# Side-chain changes in a nanobody against a HicB-like antitoxin

The starting design is a 122-residue nanobody (VHH) that lies across a helical face and the neighbouring strands of its target, a HicB-like antitoxin domain-containing protein from Candidatus Curtissbacteria.

Target sequence: MKLPLTIKVFHEGTSKDAPWVSYNPELDVASCGPTEKKARENLKEAIDIVLSGAKEDGNLKELLRESGFELDEGKIKPPKVSVEEIVFPTI

Starting nanobody: QVQLQESGGGLVQAGGSLRLSCAASGNFFSSAAMGWYRQAPGKEREFVASISPGGSTNYADSVKGRFTISRDNAKNTVYLQMNSLKPEDTAVYYCAVGFRRRRSGEIAFYYWGQGTQVTVSS

Predicted structure:
Amino acid sequence: MKLPLTIKVFHEGTSKDAPWVSYNPELDVASCGPTEKKARENLKEAIDIVLSGAKEDGNLKELLRESGFELDEGKIKPPKVSVEEIVFPTI
Amino acid sequence: QVQLQESGGGLVQAGGSLRLSCAASGNFFSSAAMGWYRQAPGKEREFVASISPGGSTNYADSVKGRFTISRDNAKNTVYLQMNSLKPEDTAVYYCAVGFRRRRSGEIAFYYWGQGTQVTVSS
Repeated sequence: MKLPLTIKVFHEGTSKDAPWVSYNPELDVASCGPTEKKARENLKEAIDIVLSGAKEDGNLKELLRESGFELDEGKIKPPKVSVEEIVFPTI
Repeated sequence: QVQLQESGGGLVQAGGSLRLSCAASGNFFSSAAMGWYRQAPGKEREFVASISPGGSTNYADSVKGRFTISRDNAKNTVYLQMNSLKPEDTAVYYCAVGFRRRRSGEIAFYYWGQGTQVTVSS
């Protein structure tokens, strides 16, 4: 089963070896990499480990609900995500 | 598909040394923080040491100066060198995998191995 994930990726520059940061807001888990692509791949692996650990602890459903997923009769629905605009004063 | 296999535990006299190893399977190792926790009989599991992907280390106060955590990314293996062992170090030692939480900036641990017994005799 495929789980929908929100992935934010940005360049942070604080690390010489892994300046790209990847972030999943639902689980509050971050990873990094030398490229945008590698940072995304690393984050997916991290999330797999987080979910596997929660399953072994018997609290996977609780973790998903707390992260904004809806669990209904064997279906997992992700939280809604939008990118929107606001009026922004000058810096 | 995460698997962690600890080894190197055993019986040792007080003042002695042991080196624990934890081999990890999967593609996560170079991007993960790794750590060691321990649990003595009748007590809760406690933090021992951690090492970030970049090599920064952290230790519980009770083991500072005696234990050294290290990692070999080519072998997907984390180590715990334990020197000057005390009977109080007797516990099952667990390897752990963690990742940085963005909001706090702290490393949290999410997955543990089966553990290896360390027994320190007086």

Numbering runs sequentially along each chain and follows no antibody scheme. Nothing here is measured: structures and binding effects alike are computed predictions.

On the helical side, the nanobody's Val2, Phe28, Val97 and Phe99 gather around target Ile49. Its Ser31 touches target Asn42, while Tyr110 and Tyr111 reach target Val50, Ser52 and Glu56. On the strand side, CDR3 residues Arg100 to Arg103 hydrogen bond with target Ala30 and Asp28 and form salt bridges to Asp28 and Glu12.

Each mutant is built on the best design so far, which I call the template, and compared with it. All changes are in the nanobody.

## CDR1 and the contact with target Asp28

The first change is p.Ser31His, in CDR1, where serine rests against target Asn42. It is worth a look, because it is predicted to improve binding. Histidine keeps that contact and adds a hydrogen bond to target Glu45, probably because its ring carries a donor farther out than serine can reach. This mutant becomes the template.

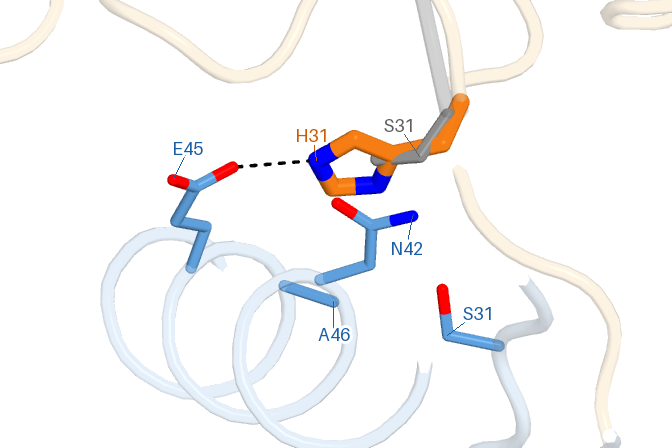
Close-up of p.Ser31His near target Asn42, Glu45 and Ala46, with the old side chain gray, the new one orange and target residues blue. Throughout, dashed lines are the polar contacts of just the one model drawn; the discussion ignores those that don't recur across predictions.

In CDR3, p.Arg101Gln replaces an arginine that forms a salt bridge with target Asp28. Predicted binding after the change is stronger. Glutamine only grazes Asp28, so the contacts don't explain the gain, though thinning out a run of four positive charges may help. The template now carries His31 and Gln101.

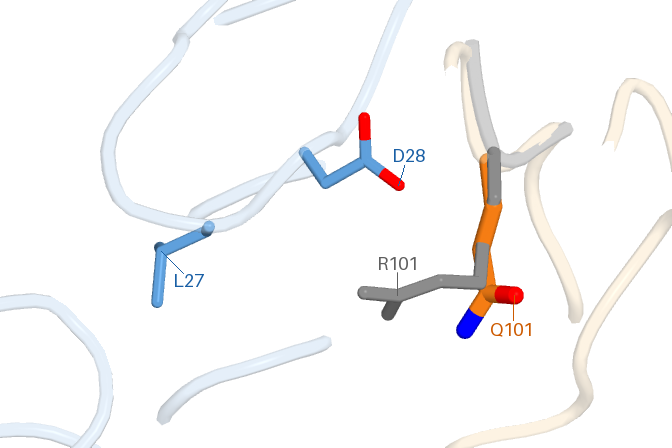
Close-up of p.Arg101Gln beside target Leu27 and Asp28.

Back in CDR1, p.Asn27Gln lengthens a side chain that just brushes target Glu45. The variant probably binds about as strongly as the template. Glutamine's contact with Glu45 is equally marginal, so the extra methylene seems to find nothing useful. Asn27 stays.

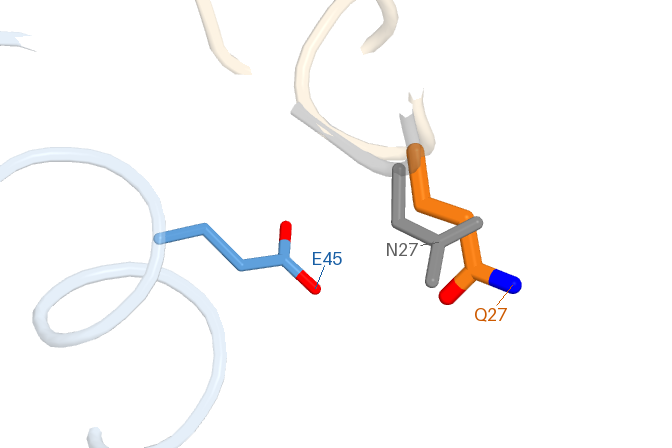
Close-up of p.Asn27Gln beside target Glu45.

## The middle of CDR3 and the patch around target Asn42

The p.Arg102Asn change affects a residue that, in this template, lies against target Phe10, Tyr23 and Ala30 and hydrogen bonds to Asp28 through its backbone. The mutant's affinity is estimated to be far lower than the template's. No reliable bound arrangement emerges. A short, polar amide is probably a poor substitute for arginine's long carbon stem on this largely nonpolar patch, and Arg102 is kept.

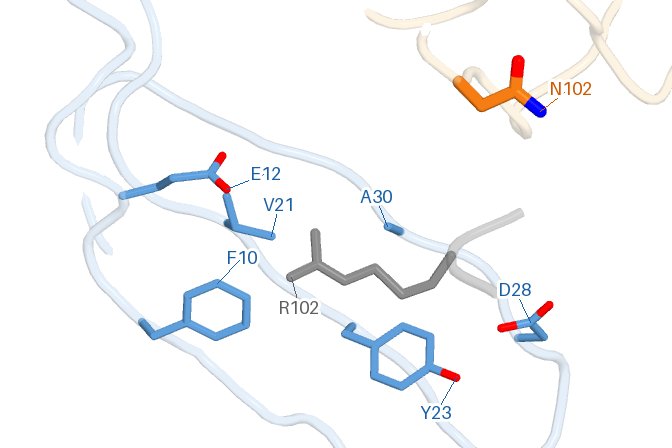
Close-up of p.Arg102Asn, laid onto the template's pose, with target Phe10, Tyr23, Asp28 and Ala30.

Next, p.Phe99Val shrinks the CDR3 side chain that covers target Ala46 and Ile49. With valine there, the modelled complex seems much more loosely bound, and the nanobody cannot be placed with confidence. Alanine's tiny side chain leaves room on a helix for a large partner, and valine likely fails to fill it. The template is unchanged.

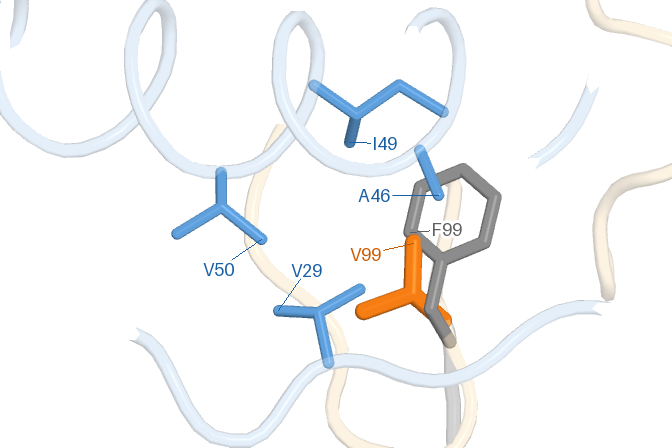
Close-up of p.Phe99Val with target Ala46, Ile49 and Val50.

With p.His31Tyr, a larger ring replaces the histidine that touches target Asn42 and hydrogen bonds to Glu45. Were the nanobody to take this on, the expected result would be a large loss of binding. Tyrosine contacts target Ala18, Cys32 and Asn42 but loses the Glu45 bond, and the backbones of nanobody Asn27 and Phe28 engage Glu45 instead. I infer that the extra bulk shifts CDR1 into a less favorable position. His31 stays.

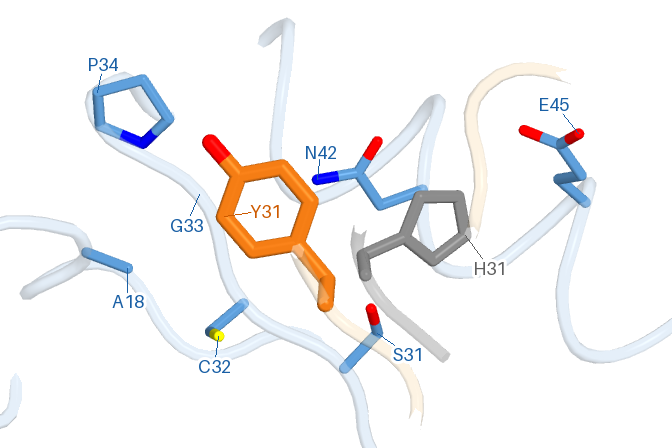
Close-up of p.His31Tyr with target Ala18, Cys32, Asn42 and Glu45.

The p.Phe99Leu change puts a mid-sized aliphatic side chain in place of the ring on target Ala46 and Ile49. It deserves attention because it is predicted to impair binding severely. As with valine, there is no trustworthy pose. Hydrophobicity alone seems insufficient here, and the size or flat face of phenylalanine probably matters. Phe99 is retained.

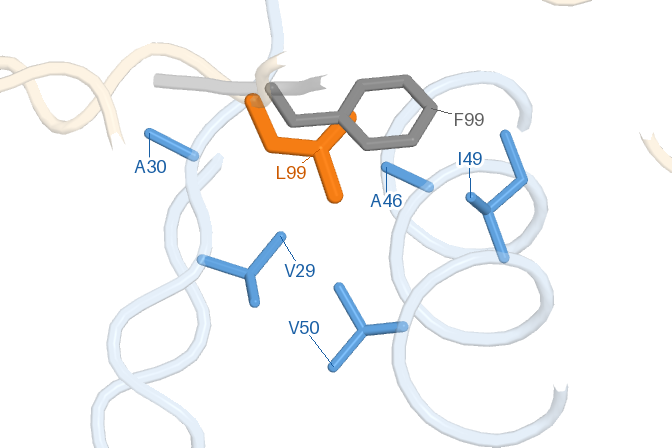
Close-up of p.Phe99Leu with target Val29, Ala46, Ile49 and Val50.

## CDR3 along the helix and the strands

Near the end of CDR3, p.Tyr111Arg swaps out a ring that sits against target Ser52 and Glu56. Computed binding after this change is much weaker. That is despite a hydrogen bond to Ser52, contact with Gly53 and a salt bridge to Glu56, all on the target. Exposed polar contacts compete with water, and they may not repay the loss of a rigid ring lying on the helix. The template keeps Tyr111.

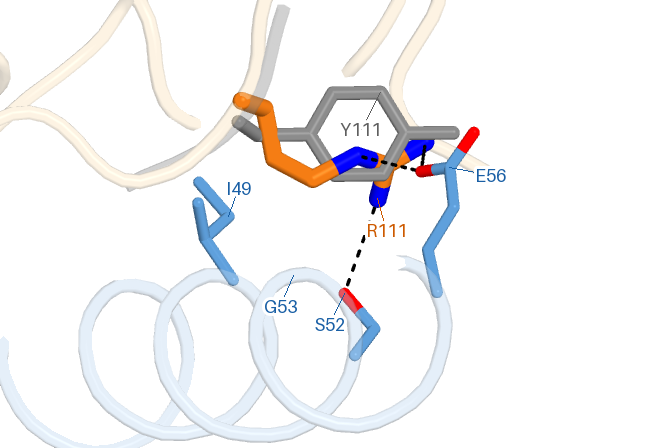
Close-up of p.Tyr111Arg with target Ser52, Gly53 and Glu56.

On the strand side, p.Arg102Pro replaces the arginine that covers target Phe10, Tyr23 and Ala30 and bonds to Asp28 through its backbone. This variant probably binds about as strongly as the template. Proline touches Tyr23, Asp28 and Ala30 but loses Phe10 and the Asp28 hydrogen bonds, while nanobody Arg103 gains a bond to the backbone of target Pro25. Nonpolar packing and a stiffer loop may offset the losses. The change is not adopted.

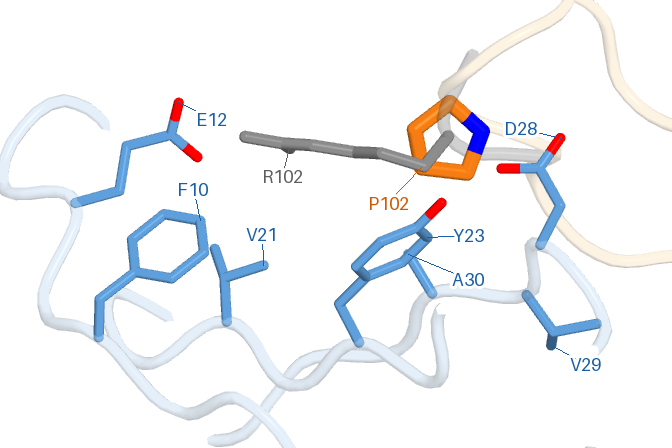
Close-up of p.Arg102Pro with target Phe10, Tyr23, Asp28 and Ala30.

The p.Tyr110Phe change removes only the hydroxyl from the CDR3 ring that leans on target Val50. Its affinity is estimated to be lower than the template's. Phenylalanine still touches Val50, so the contacts leave the drop unexplained. The hydroxyl may help position the ring or the loop, and Tyr110 stays.

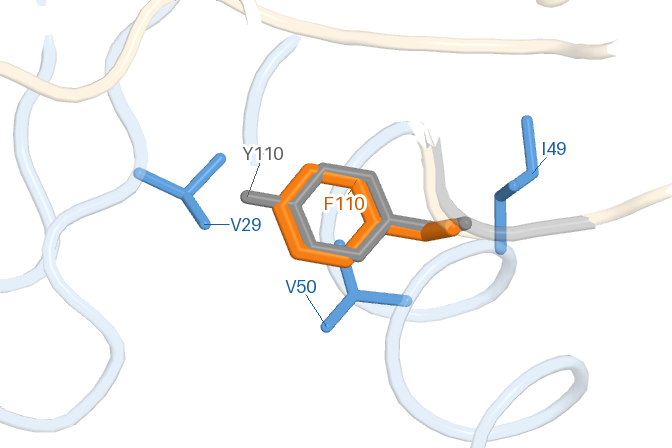
Close-up of p.Tyr110Phe with target Val29, Ile49 and Val50.

At the same site, p.Tyr110Met trades the ring on target Val50 for a flexible, nonpolar chain. With methionine, the predicted complex seems far more loosely bound, and no dependable pose is found. A thin, mobile side chain probably cannot supply the broad surface of tyrosine. The template stands.

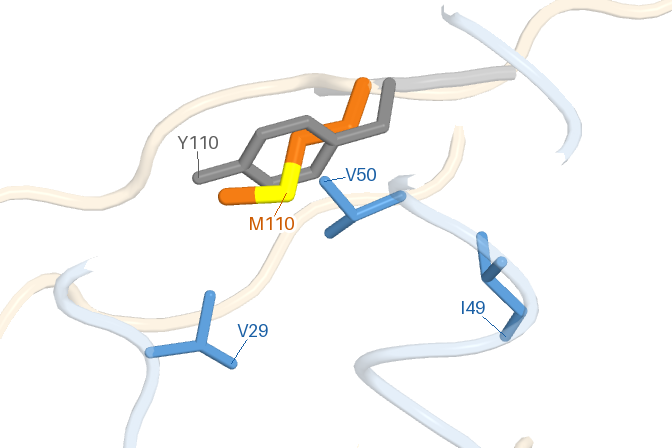
Close-up of p.Tyr110Met with target Val29, Ile49 and Val50.

Then p.Tyr110Leu offers target Val50 a branched aliphatic partner in place of tyrosine. Were the nanobody to adopt it, the predicted result would be a steep loss of binding. Its placement on the target is again uncertain. Leucine and methionine both fare much worse than tyrosine, and phenylalanine less drastically so, which suggests that the ring does much of the work. Tyr110 remains.

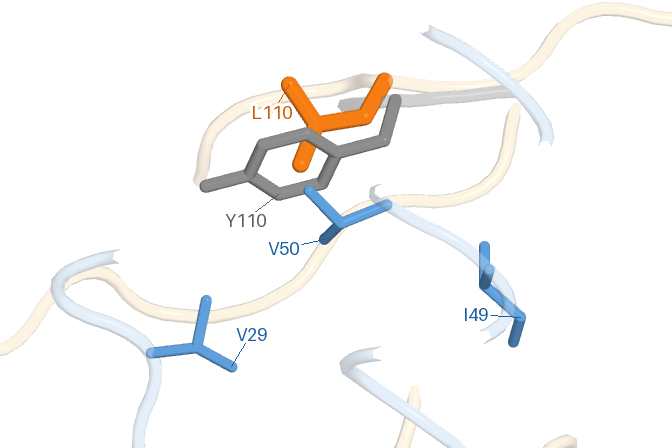
Close-up of p.Tyr110Leu with target Val29, Ile49 and Val50.

One residue along, p.Tyr111Phe takes the hydroxyl off the ring that contacts target Ser52 and Glu56. This one is worth a look, because it leaves predicted binding about where it was. Phenylalanine touches the same residues. Taken with the arginine mutant, this suggests that position 111 depends on its ring and can spare the hydroxyl. With no gain, the template keeps tyrosine.

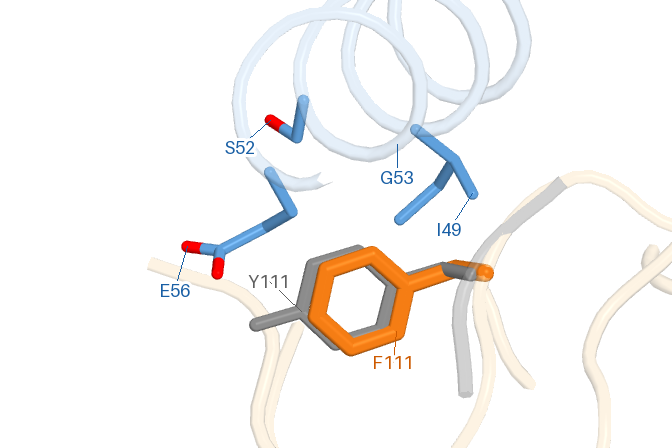
Close-up of p.Tyr111Phe with target Ile49, Ser52, Gly53 and Glu56.

The p.Tyr110Arg change brings a positive charge to the tyrosine's place on target Val50. Modelled binding afterwards is far weaker. Arginine still reaches Val50, but nanobody Arg102 loses its backbone-to-backbone bond with target Asp28. New contacts from nanobody Arg103 to target Pro25 and from Tyr111 to target Gly53 apparently don't compensate. Losing the ring may unsettle CDR3 well beyond this site, and the change is dropped.

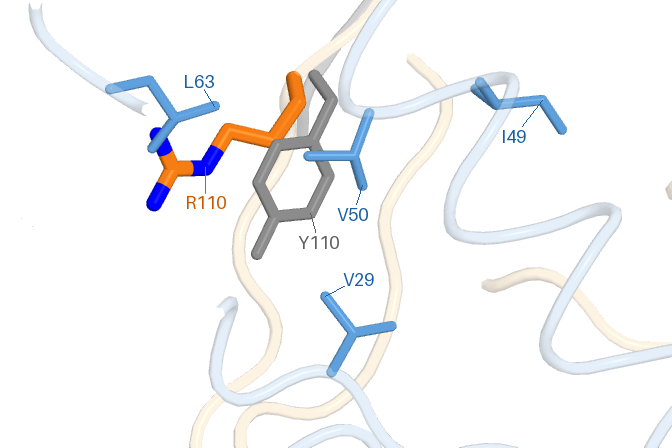
Close-up of p.Tyr110Arg with target Val29, Ile49, Val50 and Leu63.

## Nonpolar patches at target Ile49 and Tyr23

In CDR1, p.Phe28Arg replaces one of the side chains clustered on target Ile49. The variant probably binds much less strongly. Arginine leaves Ile49 for a salt bridge with target Glu45, which brings it near the like charge of target Lys38. Nanobody His31 loses its own bond to Glu45, although Asn27 picks up contacts with target Glu45, Asp48 and Ile49. The likely cost is lost nonpolar cover, plus repulsion and competition for Glu45. Phe28 stays.

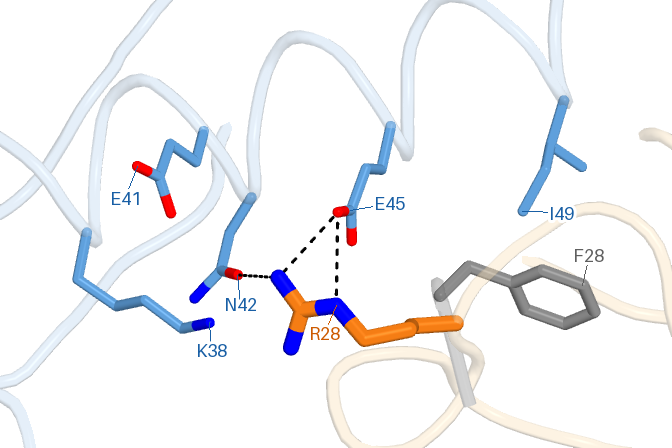
Close-up of p.Phe28Arg with target Lys38, Glu45 and Ile49.

In CDR3, p.Arg102Phe puts a ring where arginine lies over target Phe10, Tyr23 and Ala30, with its backbone bonded to Asp28. This mutant's affinity is estimated to be higher than the template's. All of those contacts persist, so the gain plausibly comes from their quality: an uncharged aromatic suits this patch better than a flexible, charged chain. Phe102 joins His31 and Gln101 in the template.

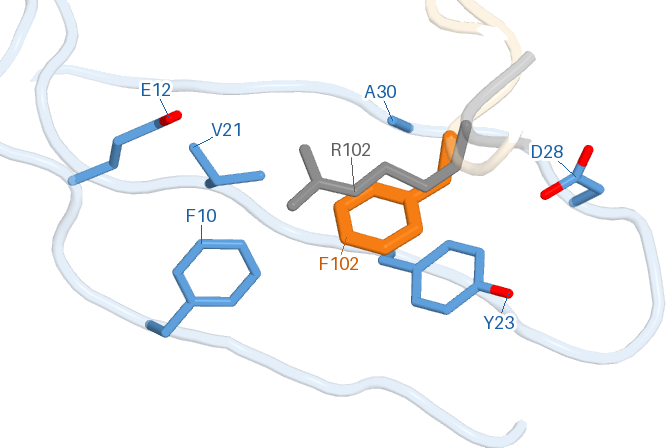
Close-up of p.Arg102Phe with target Phe10, Val21, Tyr23, Asp28 and Ala30.

At the base of CDR3, p.Val97Ala trims a side chain that touches target Ile49. With alanine, the computed complex seems much more loosely bound, and no convincing pose remains. The missing methyl groups probably leave a gap in the cluster around Ile49, and may also have supported the loop. Val97 is kept.

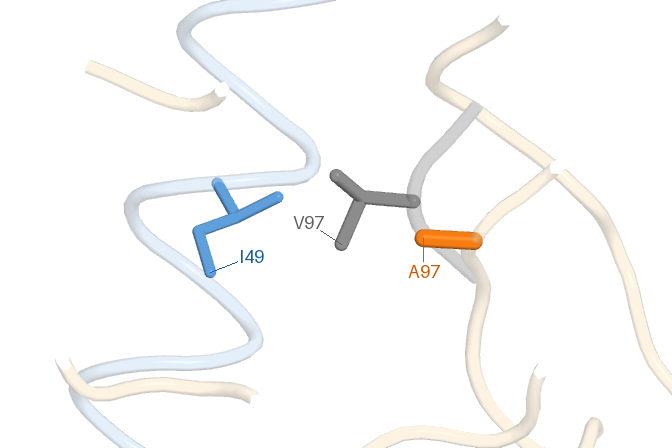
Close-up of p.Val97Ala beside target Ile49.

The p.Phe102Ile change substitutes a branched aliphatic for the ring on target Phe10, Tyr23 and Ala30. Were the nanobody to take it on, a loss of binding would be expected. Isoleucine keeps Tyr23, Ala30 and some bonding to Asp28, but loses Phe10 and the backbone-to-backbone bond. Elsewhere, nanobody Arg100, Arg103 and Tyr111 gain polar contacts with target Glu12, Pro25 and Glu56, respectively. These seem not to make up for the shorter reach and poorer strand pairing, so Phe102 stays.

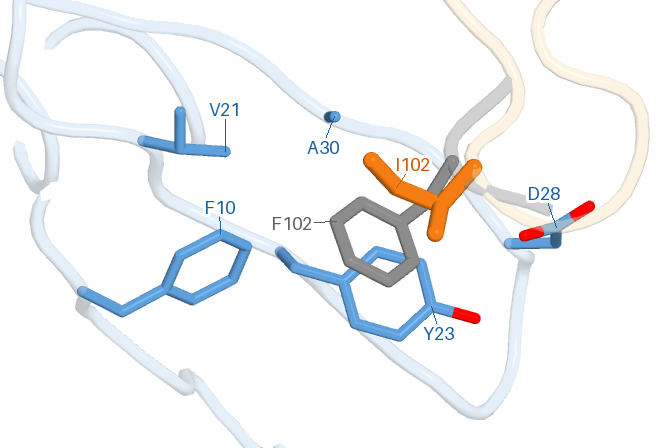
Close-up of p.Phe102Ile with target Phe10, Tyr23, Asp28 and Ala30.

## The whole interface

The best design overall is p.Ser31His + p.Arg101Gln + p.Arg102Phe. It is predicted to bind far better than the starting nanobody, and its interface is modelled with confidence.

Final nanobody: QVQLQESGGGLVQAGGSLRLSCAASGNFFSHAAMGWYRQAPGKEREFVASISPGGSTNYADSVKGRFTISRDNAKNTVYLQMNSLKPEDTAVYYCAVGFRQFRSGEIAFYYWGQGTQVTVSS

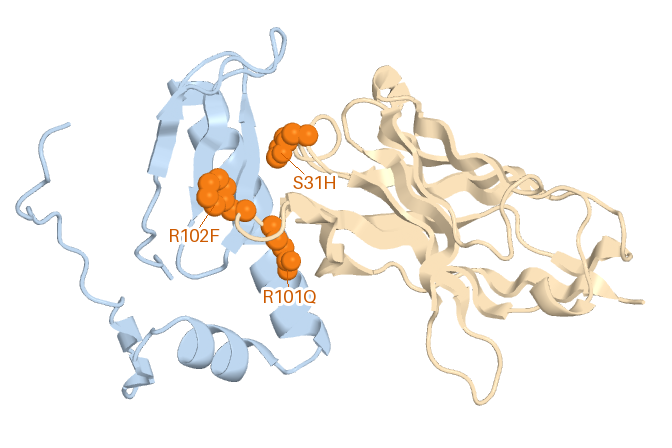
The final complex, with the target pale blue, the nanobody pale orange and the side chains that differ from the start shown as orange spheres.

On the target's helical face, the predictions favor close nonpolar cover around Ile49 and its neighbours Ala46 and Val50. That means keeping the nanobody's Phe28, Val97 and Phe99, with tyrosine specifically at 110 and either tyrosine or phenylalanine at 111. Near target Asn42 and Glu45, they favor histidine at nanobody position 31, which reaches the glutamate without tyrosine's bulk.

On the strands, they favor backbone pairing from nanobody residues 100 and 102 to target Ala30 and Asp28, with phenylalanine at 102 spanning target Phe10, Tyr23 and Ala30. Neutral glutamine is preferred to arginine at 101.

They argue against shrinking the side chains around target Ile49, swapping interface rings for aliphatic chains, or putting a short polar residue at nanobody position 102. They also discourage giving up a ring to gain a salt bridge: arginine at nanobody position 28 or 111 finds a target glutamate, yet predicted binding falls sharply in both cases.